Researcher: What surface does the antibody cover on this glutamate–tRNA ligase sequence from Alphaproteobacteria?

The target is MLEDPSFLGEAASRLPPEPWGETTWKEWTAAVSAATQRKGRALFHPLRLALTARDRPEMAKLLPLIRRTKVAARLSGQQA

The starting Fv is VH: QVQLVQSGAEVKKPGSSVKVSCKASGGSFGSLNISWVRQAPGQGLEWMGWIIPRFRADNYAQKFQGRVIITADESSNTAYMELNSLKSEDTAVYYCAKLEIDVDEDSPAGIYLWLDIWGQGTMVTVSS VL: DIVLTQTPLSLPVSLGDQASISCRSSQSLLDSDGIKYYHWYLQKPGQSPKLLIYKLSNRASGVPDRFSGSGSGTDFTLKISRVEAEDLGVYFCSQVDGNHRTTFGAGTKLELK

A model of the two together, with the target as the first chain:
Amino acid sequence: MLEDPSFLGEAASRLPPEPWGETTWKEWTAAVSAATQRKGRALFHPLRLALTARDRPEMAKLLPLIRRTKVAARLSGQQA
Amino acid sequence: QVQLVQSGAEVKKPGSSVKVSCKASGGSFGSLNISWVRQAPGQGLEWMGWIIPRFRADNYAQKFQGRVIITADESSNTAYMELNSLKSEDTAVYYCAKLEIDVDEDSPAGIYLWLDIWGQGTMVTVSS
Amino acid sequence: DIVLTQTPLSLPVSLGDQASISCRSSQSLLDSDGIKYYHWYLQKPGQSPKLLIYKLSNRASGVPDRFSGSGSGTDFTLKISRVEAEDLGVYFCSQVDGNHRTTFGAGTKLELK
């Protein structure tokens, strides 16, 4: 399920405080991309899988519905 | 409508530092994502760096790495650019601009950045 | 490092002329949407730059439809179908690279003959 703990750890370290909205996904993924030099499928696919266990879009609307603590747990490899 | 209002002009001596402020005002600004660009007299635009402070991300042009520090205070909706060890060639107008972000997850690149709203500019003159 | 080459550097026109400004990138981002990293800014005399065109061909809010952007590969063009006095100024192309760093072209000054 998790692709690379180092990558997902960097993604977790960039999570912002709540509240989250529809811009959170695009700003977060831009920050993660800058920090990790990943882009395109190599960037988005592992994040979607870690957060939802699915390879489907709509993360801009989905991410604000998930508590920050659950997102952090999922990025660390825990089911939440 | 959102506006970016910058601090006033400065005259500095070589070897000193300058810190230019950029305050977002008017309506809901959202995230304080700011890019800094300078323009020497009669010259083109030169990108310096950007900050996405809420997500703890920044990026600097290689030319300025180690000499420029871009920061933000989200509680006051103000970003700052500090340039150290000033030289006469640093004489320029310094602009802040809102960094816009778009995502297309189906694209190989996926992340697109551009500059929308620009501040009025801050003239920094470095002379002995 | 990306270099953007704008041509011409100075473009004298009469009001009502069609104008065309070219920008060439030293490096292509080789994907189907790579050309969406290109943007155009206009700096009118005595003013800050303003966004004109983003992601190759999208006009920013308030930009008239006489402005259009296009391109392919490393060659990008801004066209003005009929130049008006308010269009005078310096036009800058820009590209954001894969490391999210911005490069600007040297600028094209659109000015009256």

Modeller: It covers a helical face from Thr24 to Ala34, the loops on either side, and a neighbouring helix bearing Phe44 and Arg48. All structures and binding effects here are inferred by computation, not observed. Numbering is sequential along each chain; H: and L: mark the antibody's heavy and light chains, and unprefixed residues are the target's.

Researcher: What does the first trial, H:R56I/H:I111F, do?

Modeller: It is expected to hurt. In CDR-H2, H:Arg56 hydrogen-bonds to the backbone of Ser13 and Leu15, which an isoleucine side chain cannot do. In CDR-H3, H:Ile111 nestles against Thr29, Ala30, Leu43 and Phe44, where a ring may be too bulky. The variant has no reliable pose to check this against.

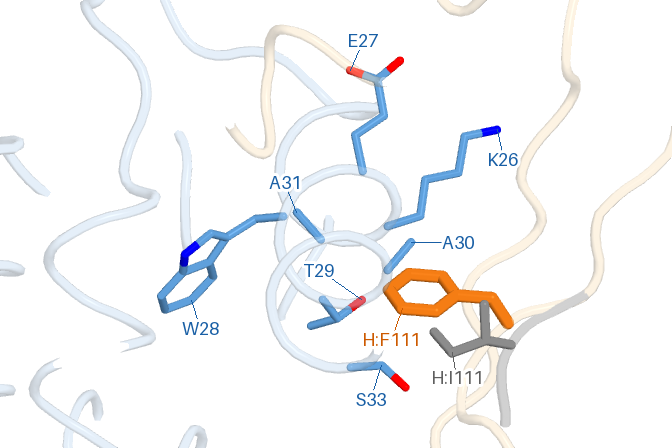
H:I111F is overlaid on the earlier pose near Thr29 and Ala30, with the old side chain gray, the new orange and the target blue. Dashes in these pictures mark polar contacts in a single prediction; the text follows the consensus of the predictions, so the two can differ.

Researcher: How about H:I101F/L:N99K?

Modeller: This pair is expected to hurt. H:Ile101 lies against Lys26, Glu27 and Ala30, while L:Asn99 in CDR-L3 only grazes Gln37. The variant cannot be placed with confidence, leaving the cause open.

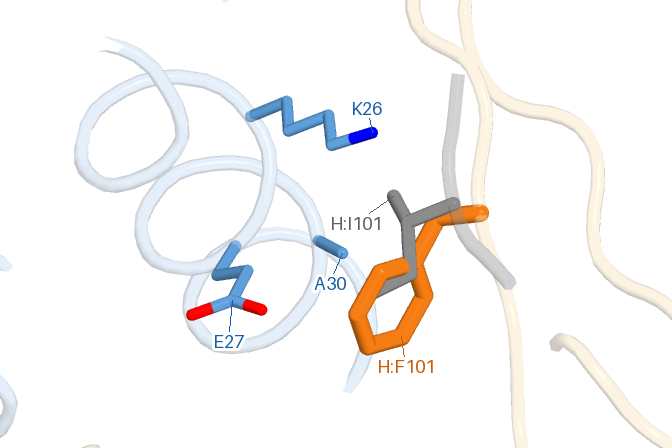
H:I101F is shown with Lys26, Glu27 and Ala30.

Researcher: And H:D102Y/H:D104G?

Modeller: Expect it to hurt. H:Asp102 just brushes Lys26 and H:Asp104 has no lasting contact, so contacts explain little, and the new pose is uncertain. Removing two charges and adding a flexible glycine may unsettle CDR-H3.

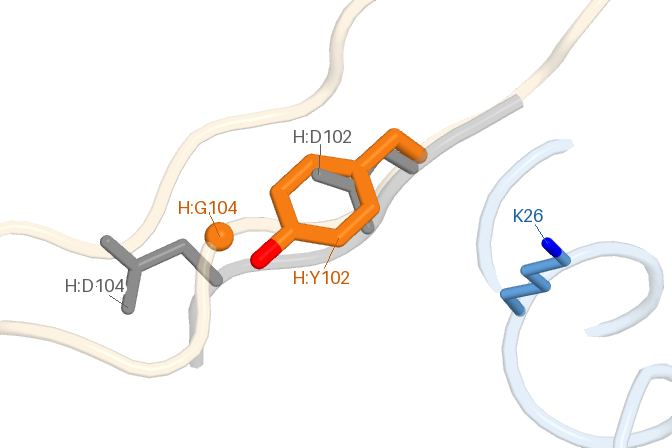
H:D102Y/H:D104G is overlaid on the earlier pose beside Lys26.

Researcher: What comes of H:E105Q/H:G110L?

Modeller: It is expected to hurt, and yields no dependable pose. H:Glu105 hydrogen-bonds to Trp25 and forms a salt bridge with Arg48, which neutral glutamine cannot keep. Leucine could also crowd the spot where H:Gly110 skims Phe44.

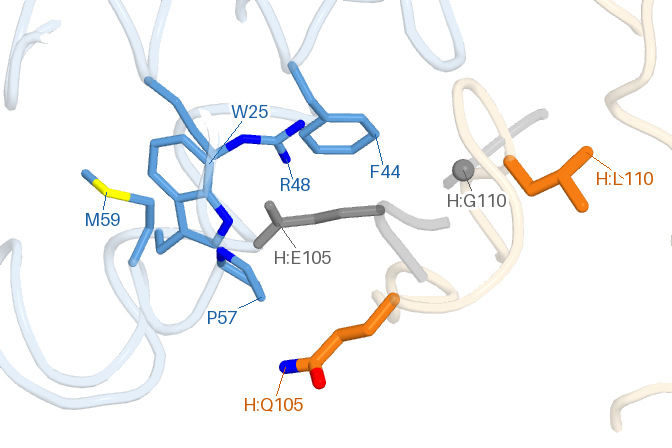
H:E105Q/H:G110L is overlaid on the earlier pose near Trp25, Phe44 and Arg48.

Researcher: What about H:A109T/L:Y38R/L:N99K?

Modeller: These are expected to help, and they give the new working design. H:Thr109 keeps alanine's backbone hydrogen bond to Gly40 and adds packing against Lys39. L:Asp31 gains a salt bridge to Lys39, though H:Pro108 loses its bond to Gly40. Position L:38 still makes no steady contact, and L:99 still only grazes Gln37. A better fit around Lys39 is plausible, but no single mutation can take the credit.

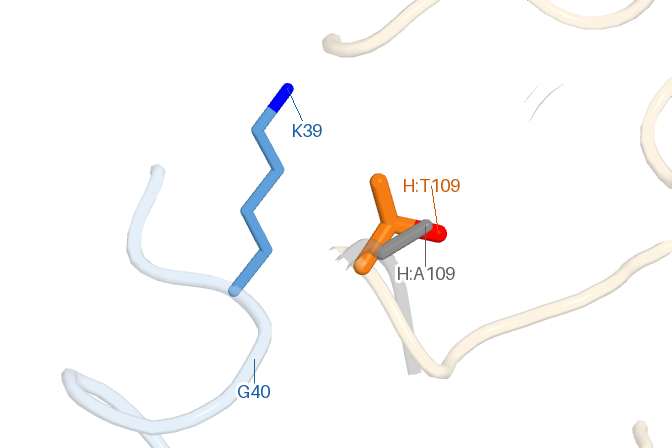
H:A109T is shown with Lys39 and Gly40.

Researcher: On that design, how does H:S31N/H:N33D/H:V103A fare?

Modeller: It is expected to hurt badly. H:Ser31 and H:Asn33 in CDR-H1 both hydrogen-bond to Glu27, and aspartate would put a negative charge beside that acid. Alanine also offers Lys26 and Phe44 less surface than H:Val103. These remain guesses, as no convincing pose emerges.

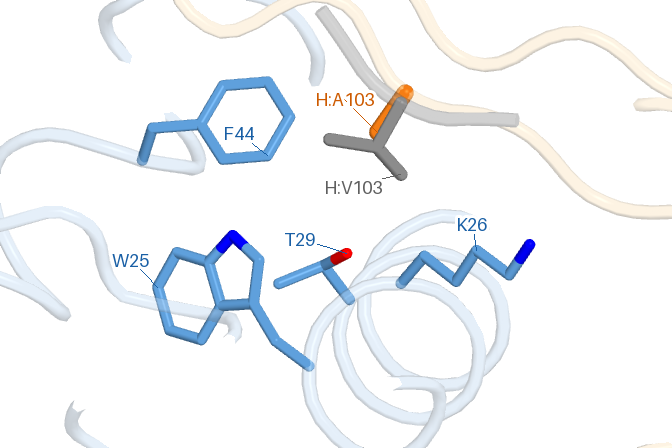
H:V103A is overlaid on the earlier pose near Lys26 and Phe44.

Researcher: Take H:N33P/H:R56W/H:S107A.

Modeller: Together they are expected to hurt. Proline gives up the hydrogen bond to Glu27. Tryptophan escapes arginine's like-charge pairing with Arg68, packs against Arg14 and Pro16, and bonds to Arg14 through its backbone, but loses the bond to Ser13. Position H:107 stays at the fringe of Gly40. The added packing apparently fails to repay the polar losses.

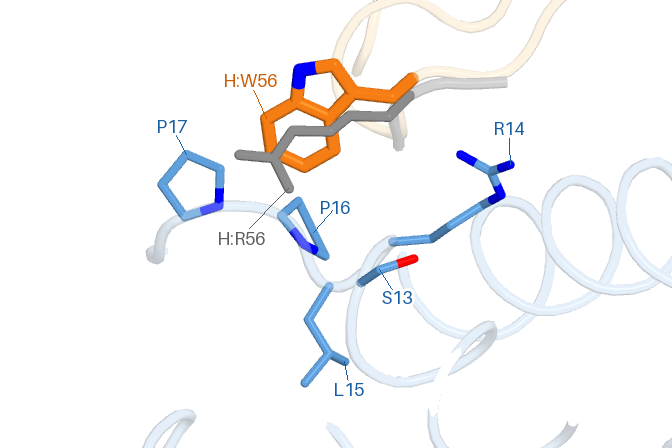
H:R56W is shown with Ser13, Arg14 and Pro16.

Researcher: What does H:I52M/H:I101F bring?

Modeller: It is expected to help greatly, and becomes the working design. H:Ile52 hardly reaches Ala31, whereas the longer, flexible methionine rests against both Ala31 and Glu27, perhaps filling a gap. Nearby, H:Phe55 trades contact with Thr24 for Ala31. H:Phe101 keeps the backbone hydrogen bond to Lys26 and the packing on Ala30, but sheds isoleucine's packing against Lys26 and Glu27.

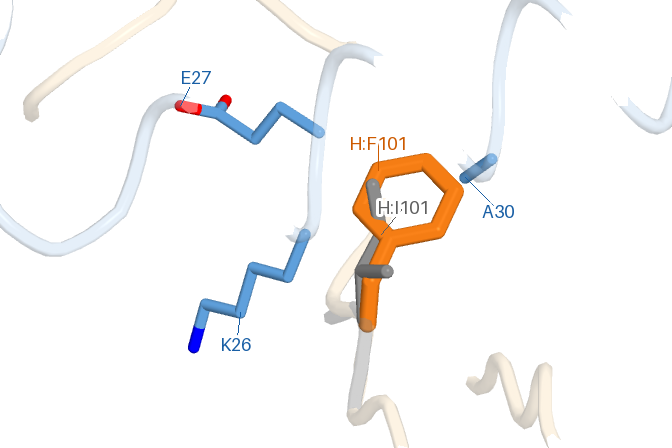
H:I101F is shown with Lys26, Glu27 and Ala30.

Researcher: And H:F55Y/H:R56Y/H:T109V?

Modeller: The combination is expected to hurt. H:Tyr55 keeps phenylalanine's packing and adds a hydrogen bond to Glu27, while H:Pro108 regains its bond to Gly40. But H:Tyr56 exchanges the Ser13 bond for packing against Arg14, and H:Val109 loses Lys39. Those losses may outweigh the gains.

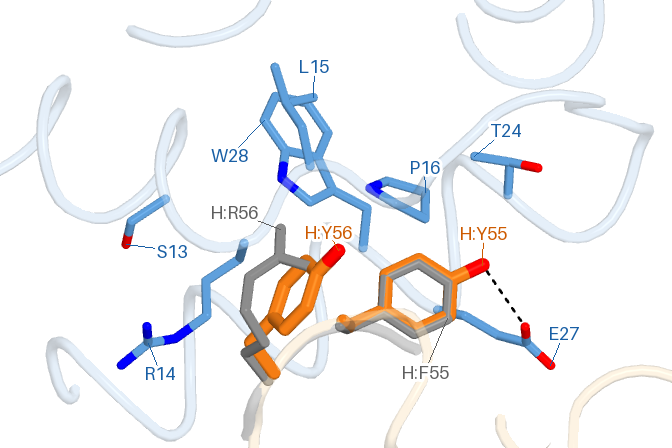
H:F55Y/H:R56Y is shown with Ser13, Arg14, Pro16 and Glu27.

Researcher: How does H:M52I/H:T109W/H:I111V do?

Modeller: Expect it to hurt severely, with no trustworthy pose. It removes the methionine lying against Glu27 and Ala31, puts a large ring at the close approach to Gly40, and shortens the side chain facing Leu43 and Phe44. Any of these could spoil the fit.

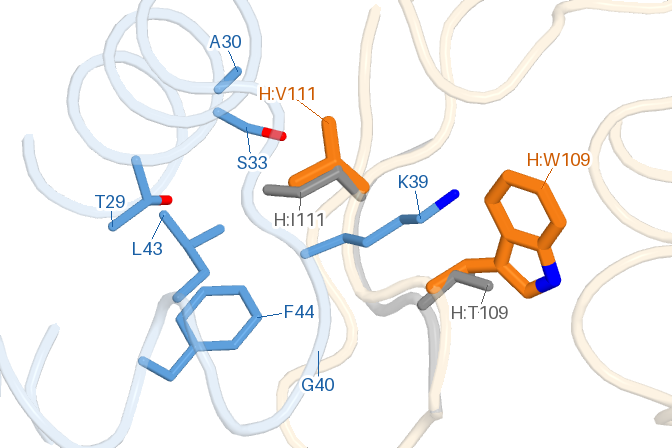
H:I111V/H:T109W is shown with Lys39, Gly40, Leu43 and Phe44.

Researcher: What about H:F101I/H:T109A?

Modeller: It is expected to make little difference, and the working design stays. Both backbone hydrogen bonds survive, to Lys26 and Gly40. Isoleucine regains packing against Glu27, while alanine loses Lys39. Unless the effects cancel, neither side chain is decisive, which points to H:Met52 as the likelier source of the large predicted gain earlier.

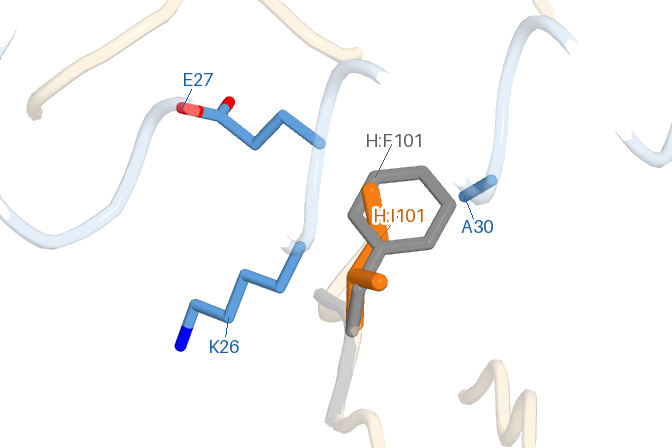
H:F101I is shown with Lys26, Glu27 and Ala30.

Researcher: Consider H:S31R/H:F55L/H:D102E.

Modeller: That set is expected to hurt a great deal, and its pose is unresolved. Arginine may be too long for the place where H:Ser31 bonds to Glu27, despite its complementary charge. Leucine may not cover Pro16, Glu27, Trp28 and Ala31 as the H:Phe55 ring does. H:Asp102 has little contact to lose.

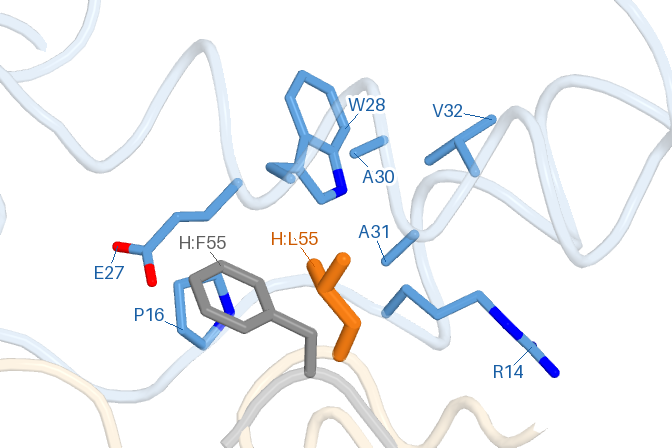
H:F55L is overlaid on the earlier pose near Pro16, Glu27, Trp28 and Ala31.

Researcher: And H:D104P/H:S107D/L:D31G?

Modeller: These are expected to hurt. Their light touches on Phe44, Gly40 and Lys39, respectively, all vanish. Beyond that, H:Glu105 loses its packing against Phe44, and H:Thr109 loses both Lys39 and its bond to Gly40. Peripheral residues may thus help position CDR-H3.

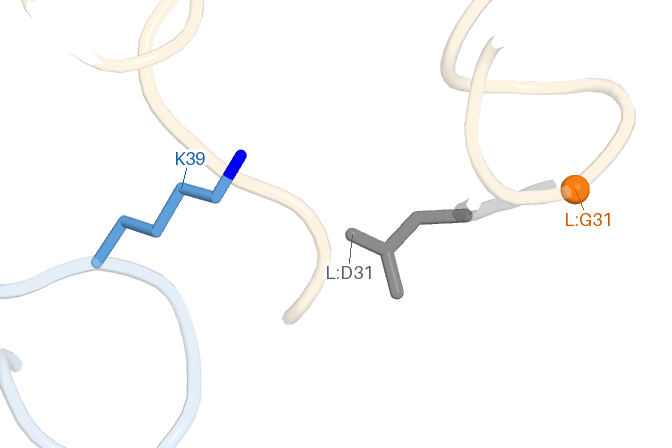
L:D31G is shown with Lys39.

Researcher: What happens with H:S31H/H:R54F?

Modeller: It is expected to hurt substantially. H:Arg54 lies along Pro16 and Pro17 and hydrogen-bonds to the backbone of Pro17 and Pro19. Phenylalanine could pack there but cannot supply those bonds, and histidine may not reproduce serine's bond to Glu27. No firm pose separates these possibilities.

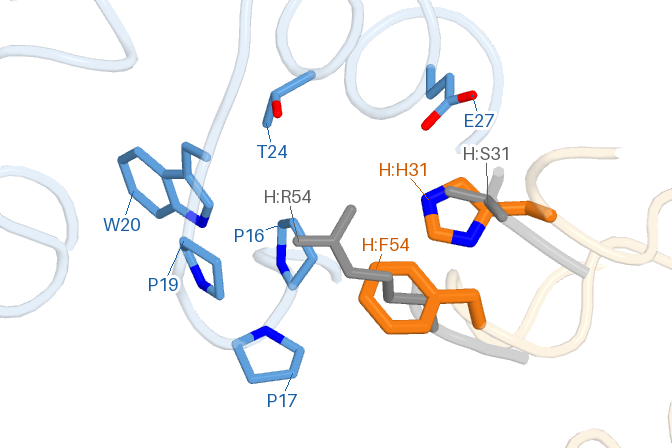
H:R54F/H:S31H is shown with Pro16, Pro17, Pro19 and Glu27.

Researcher: How about H:R56F/H:V103Y?

Modeller: The pair is expected to hurt heavily. Tyrosine keeps valine's packing, adds Trp25, and hydrogen-bonds to Trp25 and the Lys26 backbone; H:Asp102 also gains a salt bridge to Lys26. Against that, H:Phe56 packs against Arg14 but drops the Ser13 bond, and H:Thr109 loses Lys39. The contacts do not explain so large a setback.

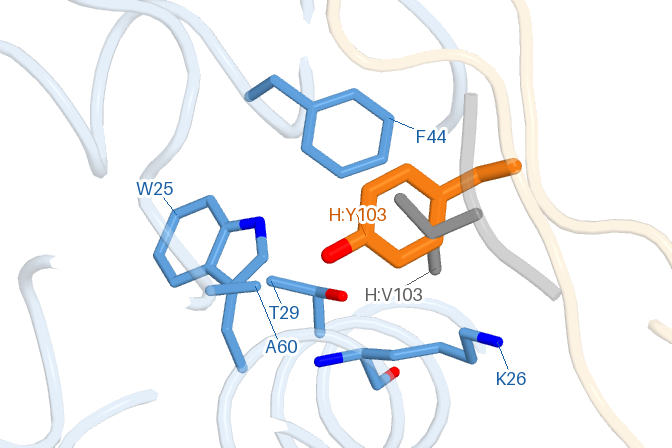
H:V103Y is shown with Trp25, Lys26 and Phe44.

Researcher: Which design comes out best overall?

Modeller: The one carrying H:I52M/H:I101F/H:A109T/L:Y38R/L:N99K. It is expected to bind far better than the start, and its interface is predicted with moderate confidence.

Its sequence is VH: QVQLVQSGAEVKKPGSSVKVSCKASGGSFGSLNISWVRQAPGQGLEWMGWIMPRFRADNYAQKFQGRVIITADESSNTAYMELNSLKSEDTAVYYCAKLEFDVDEDSPTGIYLWLDIWGQGTMVTVSS VL: DIVLTQTPLSLPVSLGDQASISCRSSQSLLDSDGIKYRHWYLQKPGQSPKLLIYKLSNRASGVPDRFSGSGSGTDFTLKISRVEAEDLGVYFCSQVDGKHRTTFGAGTKLELK

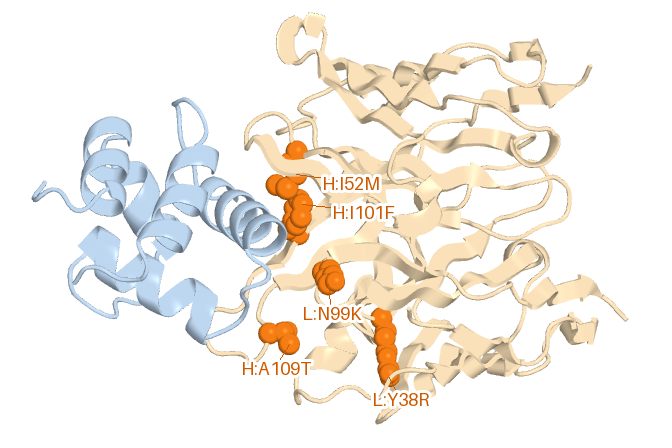
The final complex shows the target in pale blue, the binder in pale orange and the changed side chains as orange spheres.

Researcher: So what does this target want from a binder?

Modeller: The predictions favor hydrophobic cover on the central helix: methionine at H:52 and phenylalanine at H:55 over Glu27 and Ala31, H:Trp50 against Ala34, and isoleucine at H:111 between Ala30 and Phe44. Positions H:101 and H:109 bond through their backbones and allow some choice, with isoleucine or phenylalanine at the first and alanine or threonine at the second.

Around that core, they favor small hydrogen-bond donors at H:31 and H:33 for Glu27, arginines at H:54 and H:56 for the target's exposed backbone, glutamate at H:105 for Arg48, and L:His100 for Ser33. They argue against trading those polar partners for hydrophobic bulk, enlarging H:31, or treating lightly touching loop residues as free to change. Since every trial combines mutations, each single-position preference is an inference.